# Mutating a nanobody against bacterial L-dopachrome isomerase

The surface that this nanobody covered on bacterial L-dopachrome isomerase consisted mainly of loops and included the enzyme's N-terminal methionine. Every structure and binding outcome below was computed, not measured.

Target sequence: MPMLNLKCTKEIPAELLPELSGLIAGGIGKPEQYVMVVAEKATIMMAGIEGDAAFAEVKSLGGLNAAVNRSISENLCELLHMKLDIPPERIYINFESLERDHWGWNGSTFS

Starting nanobody (VHH) sequence: QVQLVESGGGLVQAGGSLRLSCAASGSIDNFLYMGWYRQAPGKQRELVAAILKDGSIDYADSVKGRFTLSRDNAKNTVYLQMNSLKPEDTAVYYCNVDSRYDYWGQGTQVTVSS

Here is the predicted structure of the unmutated complex.
Amino acid sequence: MPMLNLKCTKEIPAELLPELSGLIAGGIGKPEQYVMVVAEKATIMMAGIEGDAAFAEVKSLGGLNAAVNRSISENLCELLHMKLDIPPERIYINFESLERDHWGWNGSTFS
Amino acid sequence: QVQLVESGGGLVQAGGSLRLSCAASGSIDNFLYMGWYRQAPGKQRELVAAILKDGSIDYADSVKGRFTLSRDNAKNTVYLQMNSLKPEDTAVYYCNVDSRYDYWGQGTQVTVSS
Repeated sequence: MPMLNLKCTKEIPAELLPELSGLIAGGIGKPEQYVMVVAEKATIMMAGIEGDAAFAEVKSLGGLNAAVNRSISENLCELLHMKLDIPPERIYINFESLERDHWGWNGSTFS
Repeated sequence: QVQLVESGGGLVQAGGSLRLSCAASGSIDNFLYMGWYRQAPGKQRELVAAILKDGSIDYADSVKGRFTLSRDNAKNTVYLQMNSLKPEDTAVYYCNVDSRYDYWGQGTQVTVSS
């Protein structure tokens, strides 16, 4: 079950959320109905400089590996650059695989 | 332990139909989703169709209206009916069950000639 948590110096327009959701679902190879995207505006300093930047967390119950993570990094950076003018070198992305008993949903866990 | 056995692949002319079957040995209770992936030469593996825990079905846009995913719980089997096949559907098709573990079949080749 994939999740994207995105903090960005630019406002994330509502029409970009479906693109982010599809990017995460397709990149990880999981049904989009289980994808959550969280987007929020934030003040970011990187390298001691405030300016256009983004920080993303990609979490999933399986489907993450080096090749998948590289592909998501490429596509997410391209999307944020094209749509919001965020420089790719100012985008950090963390990838985390979680255990099923560490992911709560609908009053239980996925275990 | 779950083992998945695919069948029904083969060579077919464009516009034709094939039906893929995936028989599961062992319990697939508590699955999160199950269905079919495909991988064409030189491309990344992609989700084709999946049945989710709530019984809803998710299809790739490229196959909507042409492919139908179904399940026979009594036979512990998942089916992919593929109609109006195109050369672009040529791939190895993999059965997948995502439950406590991520189970995969060995794959079945589908080749659609023009």

Residues are numbered sequentially along each chain, without an antibody numbering scheme, and all mutations were in the binder. In the starting model, the binder's CDR1, CDR2 and nearby framework gathered around the target loop from G29 to Y34. CDR1 also reached target M1 and F110, while CDR3 met target K30 and R100. Each round was built on the current lead, the best design up to that point, and compared with it.

## Round 1: R100K

R100K against the current lead was a tie in predicted binding. Binder R100, in CDR3, made a backbone hydrogen bond to the target residue that is also numbered R100, and lysine preserved it. A main-chain bond needs no particular side chain, which probably explains the tolerance. The starting design remained the lead.

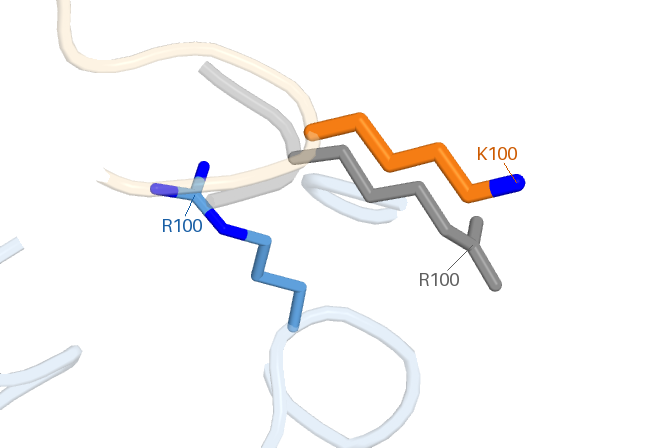
Binder R100K near target R100, with the old side chain in gray, the new one in orange and the target in blue. The close-ups each come from a single predicted structure, whose polar contacts are dashed; the discussion ignores those that don't recur across predictions.

## Round 2: D98Q

Under D98Q, the predicted affinity moved downward. Binder D98, in CDR3, had formed salt bridges with target K30 and R100; with glutamine, the nanobody could not be placed reliably on the target. A neutral amide cannot form a salt bridge, so the lost charge was a likely cause. D98 was retained.

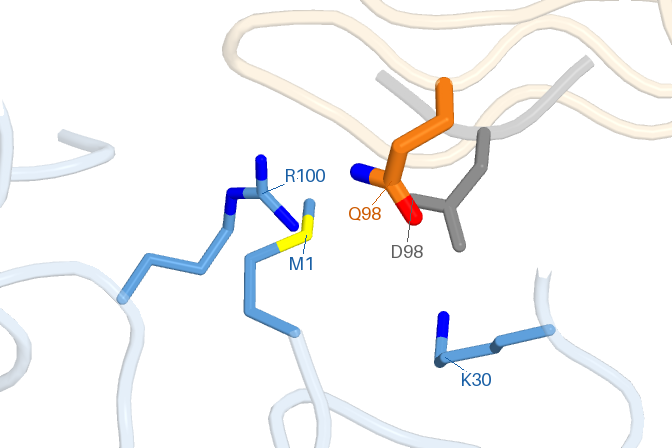
Binder D98Q with target M1, K30 and R100.

## Round 3: K53R and R100K

Carrying K53R and R100K, the binder was unchanged in predicted binding. CDR2 position 53 kept its backbone hydrogen bond to target Y34, and CDR3 position 100 kept its own to target R100. Both swaps conserved a positive charge at sites that bonded through the main chain, and neither was adopted.

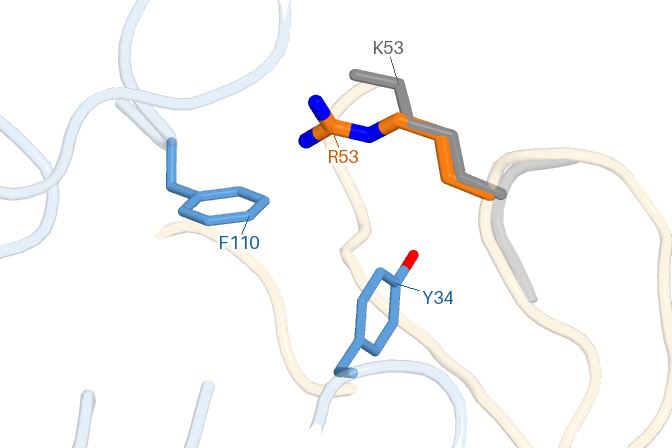
Binder K53R with target Y34 and F110.

## Round 4: Y101G

Between Y101G and the current lead, the predicted advantage went to the variant. Binder Y101, in CDR3, had no consistent contact with the target, and glycine only grazed target R100. Elsewhere, binder L32 gained packing against target W105. Binder L52 lost its contact with target Y34, D98 its salt bridge to target K30, and S99 its backbone hydrogen bond to target R100.

These contacts did not readily explain the gain, although replacing a bulky ring with flexible glycine may have let CDR3 settle differently. Y101G was carried forward.

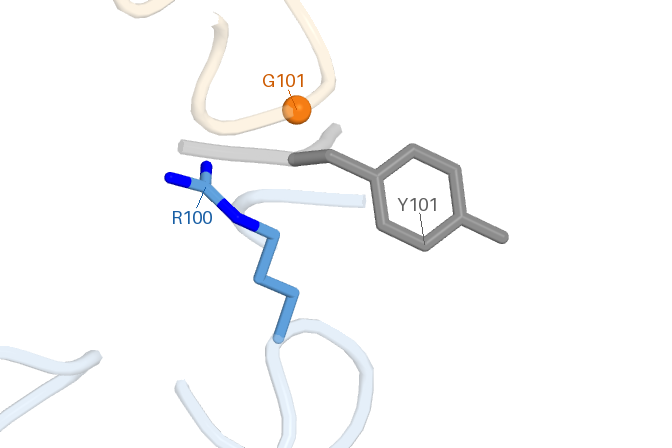
Binder Y101G beside target R100.

## Round 5: Y33W

Under Y33W, the computed affinity rose. Binder Y33, in CDR1, had packed against target M1, P31 and Y34 and hydrogen-bonded to target K30. Tryptophan kept the packing but not the bond, and neighbouring binder L32 lost its backbone hydrogen bond to target Y34. The broader indole ring probably covered this largely nonpolar patch well enough to outweigh those losses. Y33W joined Y101G in the lead.

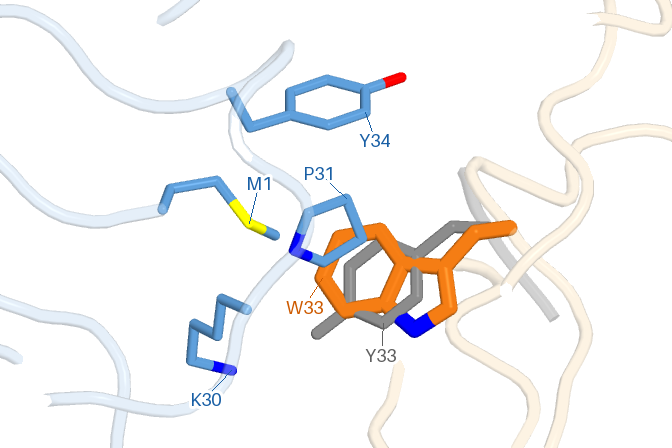
Binder Y33W with target M1, K30, P31 and Y34.

## Round 6: D98Q and G101Q

With D98Q and G101Q, the binder was impaired in predicted binding. In CDR3, position 98 traded its salt bridge with target R100 for packing against target M1. Q101 brushed target R100, whereas glycine had brushed both R100 and F110. Backbone-mediated hydrogen bonds appeared from binder L32 to target Y34 and from binder R100 to target R100 and T109.

The lost salt bridge was a plausible cause, given round 2, but the contribution of G101Q could not be separated. Neither mutation was kept.

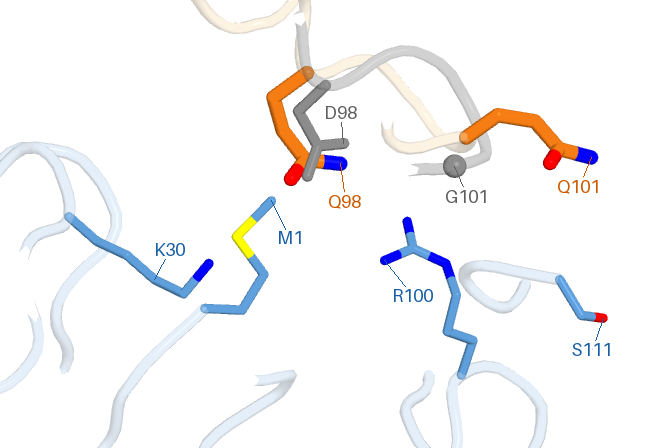
Binder D98Q and G101Q with target M1, K30, R100 and S111.

## Round 7: W33Q

W33Q against the current lead gave a large predicted advantage to the lead. The CDR1 tryptophan had rested on target M1, P31 and Y34, and the glutamine variant yielded no dependable binding pose. A smaller, flexible, polar side chain presumably could not replace a flat aromatic face on this patch. W33 stayed.

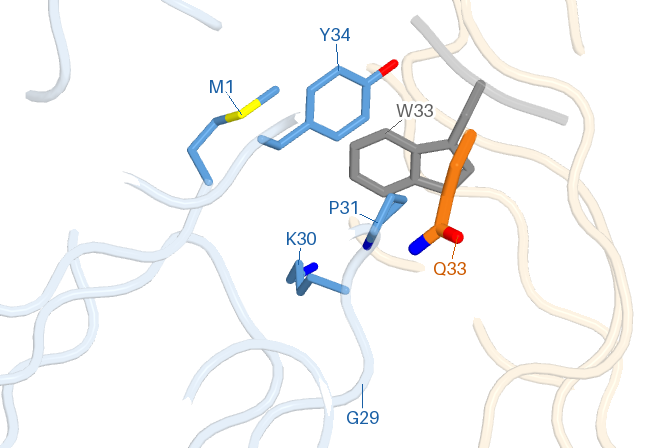
Binder W33Q with target M1, G29, K30, P31 and Y34.

## Round 8: D102G

Under D102G, the modelled affinity fell steeply. Binder D102, in CDR3, had made only marginal contact with target R100, yet without it the complex could not be modelled with confidence. So faint a contact did not account for the loss. The aspartate may have shaped CDR3 or supplied negative charge near the target arginine, and a second consecutive glycine may have loosened the loop. D102 was retained.

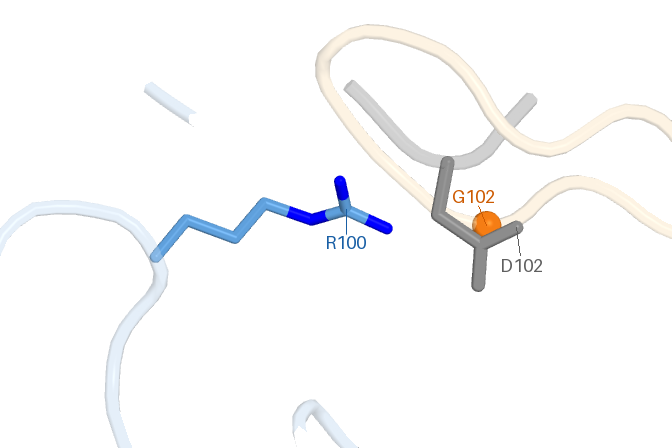
Binder D102G beside target R100.

## Round 9: L32E

Carrying L32E, the binder was predicted to bind less well than the current lead. The CDR1 leucine had packed against target Y34, W105 and F110. Glutamate packed against target M1, Y34 and F110 and hydrogen-bonded to Y34 through both backbone and side chain, but no longer reached W105. Binder D58 also lost its hydrogen bond to the backbone of target E32. The new bonds probably did not repay the cost of placing a charge among aromatic rings, and leucine was kept.

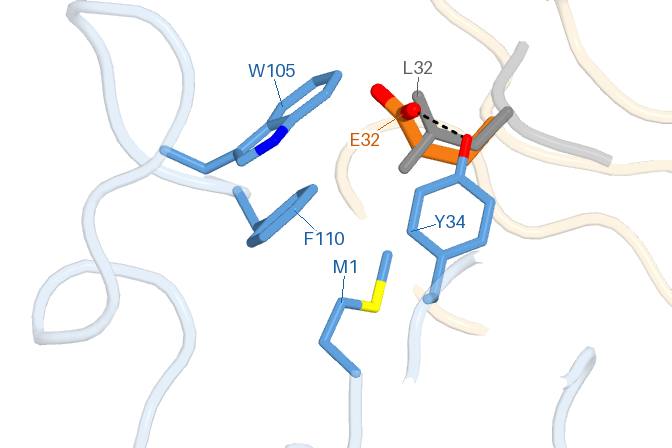
Binder L32E with target M1, Y34, W105 and F110.

## Round 10: D58N

Between D58N and the current lead, the binding prediction favored the variant. Binder D58, in CDR2, had hydrogen-bonded to the backbone of target E32, whereas asparagine bonded to target Q33. An amide can both donate and accept hydrogen bonds, which suits a glutamine partner, though the contacts alone did not show why this exchange was favorable. D58N entered the lead alongside Y33W and Y101G.

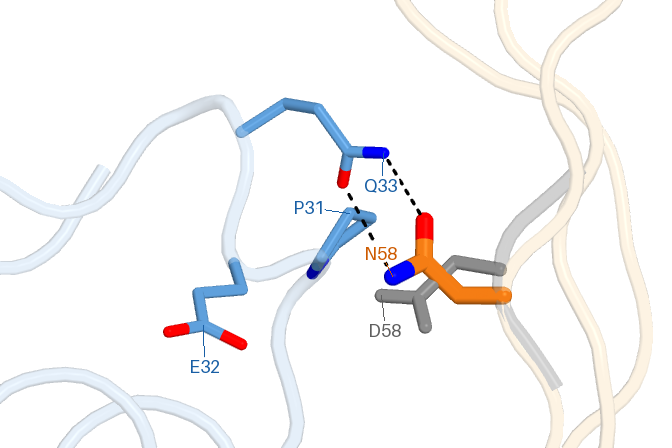
Binder D58N with target P31, E32 and Q33.

## Round 11: W33Y

Under the reversion W33Y, the expected affinity declined. In the current lead, the CDR1 tryptophan packed against target K30 as well as M1, P31 and Y34. Tyrosine replaced the K30 packing with a hydrogen bond and restored the backbone bond from binder L32 to target Y34, while binder framework residue Q44 lost a contact with target A67. As in round 5, ring area seemed to matter more than these hydrogen bonds. W33 remained.

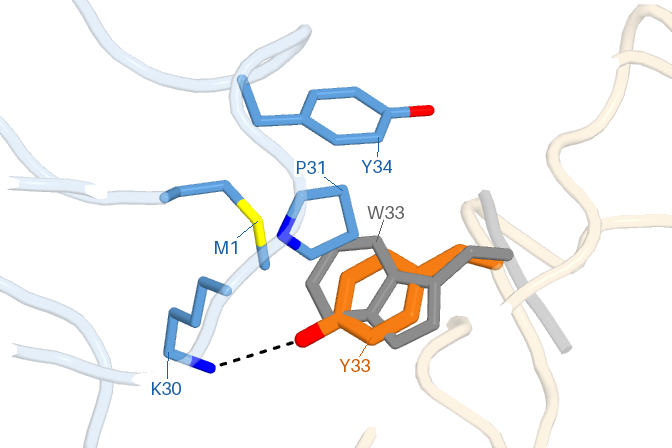
Binder W33Y with target M1, K30, P31 and Y34.

## Round 12: L32P

With L32P, the binder was severely impaired in predicted binding. Leucine had lain against target Y34, W105 and F110, and no trustworthy pose emerged for the proline variant. Although nonpolar, proline has a shorter reach and constrains the backbone, so it may have both vacated the aromatic cluster and distorted CDR1 next to binder W33. The mutation was discarded.

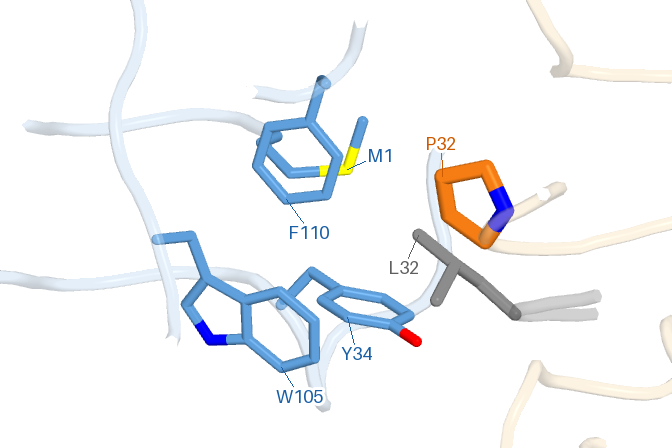
Binder L32P with target M1, Y34, W105 and F110.

## Round 13: L52Y

L52Y against the current lead ended far in the lead's favor in predicted binding. At this CDR2 position, both leucine and tyrosine packed against target P31 and Q33, but the variant sat differently on the target. Binder framework residues Q44 and L47 lost their contacts with target A67 and P31, respectively. The ring was probably too bulky for the space and displaced the nanobody. L52 was retained.

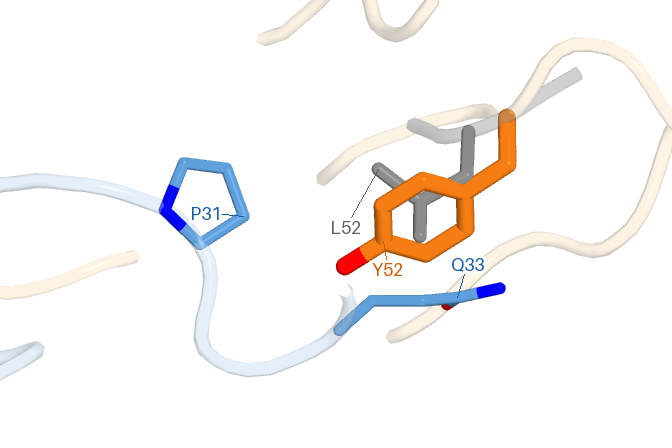
Binder L52Y with target P31 and Q33.

## Round 14: N58E and D98E

Under N58E and D98E together, the predicted affinity moved upward. In CDR2, N58 had hydrogen-bonded to target Q33; E58 packed against target P31 and E32 and bonded to the backbone of E32 and Q33. In CDR3, E98 preserved the salt bridge to target R100 and added packing against target M1. Binder D54 gained a hydrogen bond to target Q33, while binder Q44 and R100 lost packing against target A67 and S111, respectively.

Glutamate's longer chain may have allowed packing and polar bonding at once, but neither mutation could be credited alone. Both were carried forward.

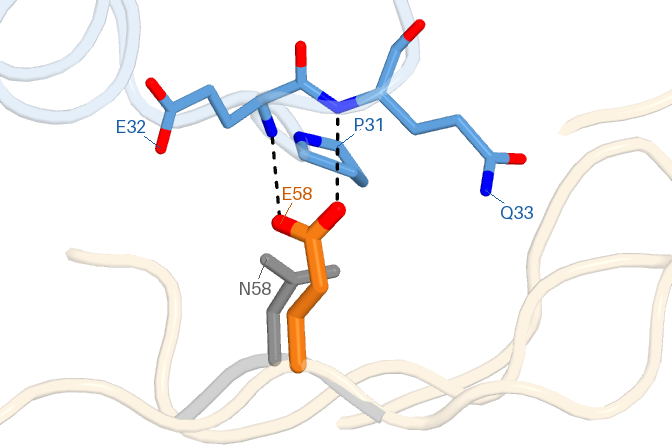
Binder N58E with target P31, E32 and Q33.

## Round 15: E58Y

Carrying E58Y, the binder was much weaker in predicted binding than the current lead. Tyrosine still packed against target P31 and E32 but lacked glutamate's hydrogen bonds to the backbone of E32 and Q33. Binder D54 lost its bond to target Q33, although binder S99 regained a backbone bond to target R100. Aspartate, asparagine and glutamate had all hydrogen-bonded to this loop, suggesting that packing alone was insufficient at position 58. E58 stayed.

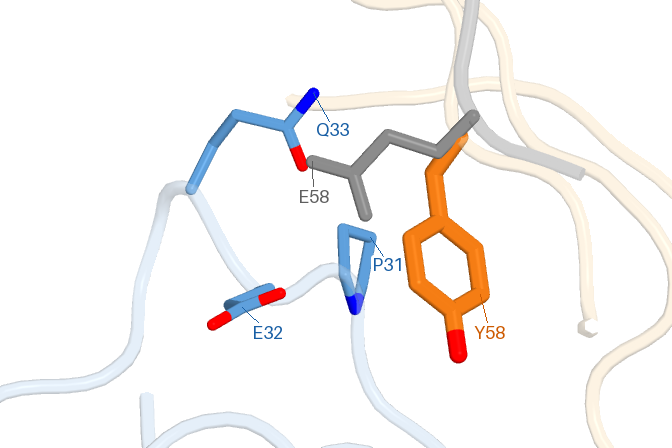
Binder E58Y with target P31, E32 and Q33.

## Round 16: K53R

K53R and the current lead were level in predicted binding. By this stage the CDR2 lysine made no persistent contact with the target, and arginine only skimmed target Y34. The position appeared too peripheral for a swap between basic residues to matter, and K53 was kept.

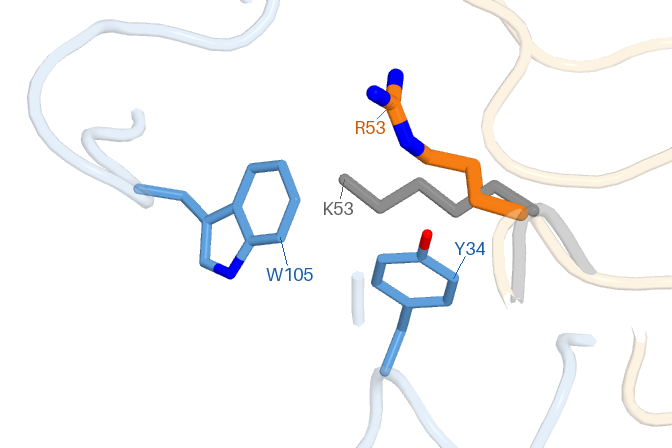
Binder K53R with target Y34 and W105.

## Round 17: R100K

Under R100K, the computed affinity did not appreciably move. The CDR3 arginine now hydrogen-bonded to the backbone of target S111, whereas lysine made only glancing contact with target R100, F110 and S111. That bond to the target's C-terminal residue apparently contributed little. The lead was unchanged.

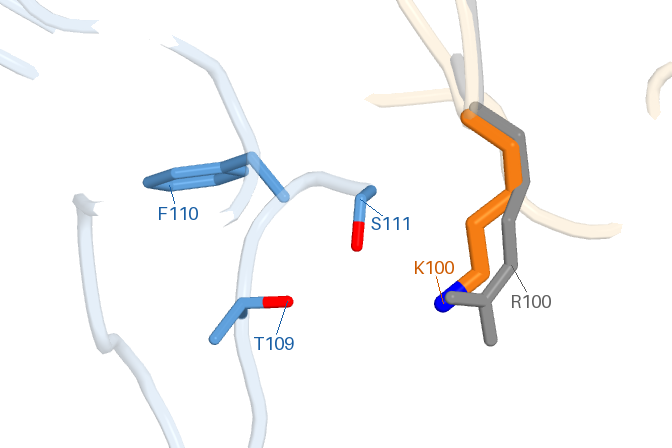
Binder R100K with target T109, F110 and S111.

## Round 18: E98K

With E98K, the binder was greatly impaired in predicted binding. The CDR3 glutamate had packed against target M1 and formed a salt bridge with target R100; the lysine variant had no reliably defined pose. Reversing the charge probably turned attraction into repulsion near target R100 and K30, consistent with the poorer predictions for neutral glutamine here. E98 was retained.

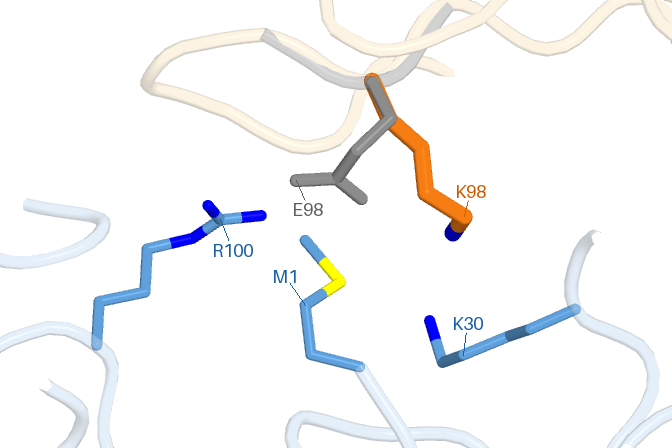
Binder E98K with target M1, K30 and R100, with the variant overlaid on the earlier design's pose.

## The final design

The best design was the lead from round 14, which differed from the start by Y33W, D58E, D98E and Y101G. It was predicted to bind far better than the starting nanobody, and its interface was modelled with moderate confidence.

Final nanobody sequence: QVQLVESGGGLVQAGGSLRLSCAASGSIDNFLWMGWYRQAPGKQRELVAAILKDGSIEYADSVKGRFTLSRDNAKNTVYLQMNSLKPEDTAVYYCNVESRGDYWGQGTQVTVSS

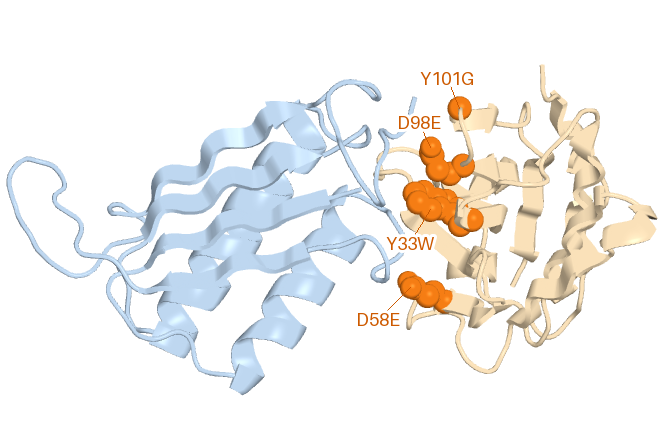
The whole final complex, with the target in pale blue, the binder in pale orange and the side chains that differ from the start as orange spheres.

## What the predictions favor for this target

The predictions favored nonpolar packing from CDR1. Binder position 33 did best with a broad aromatic ring across target M1, K30, P31 and Y34, with tryptophan ahead of tyrosine and far ahead of glutamine. Position 32 preferred leucine to glutamate or proline against target Y34, W105 and F110. In CDR2, leucine at position 52 suited target P31 and Q33 far better than the bulkier tyrosine.

Among the polar sites, binder position 98 favored an acid facing target R100, and position 58 a side chain that hydrogen-bonded to target E32 or Q33. The best design had glutamate at both, although these were introduced only as a pair. In CDR3, glycine was preferred to tyrosine at position 101 and aspartate to glycine at 102, for reasons the contacts left unclear. Lysine and arginine were interchangeable at binder positions 53 and 100. Binder Y37, Q44, L47 and D54 also met the target, at G29, V68, K30 and P31, and Q33, respectively, but were never varied.

The predictions argued against trading the CDR1 packing for hydrogen bonds, placing proline at binder position 32 or tyrosine at 52 or 58, removing D102, and neutralizing or reversing the charge at position 98.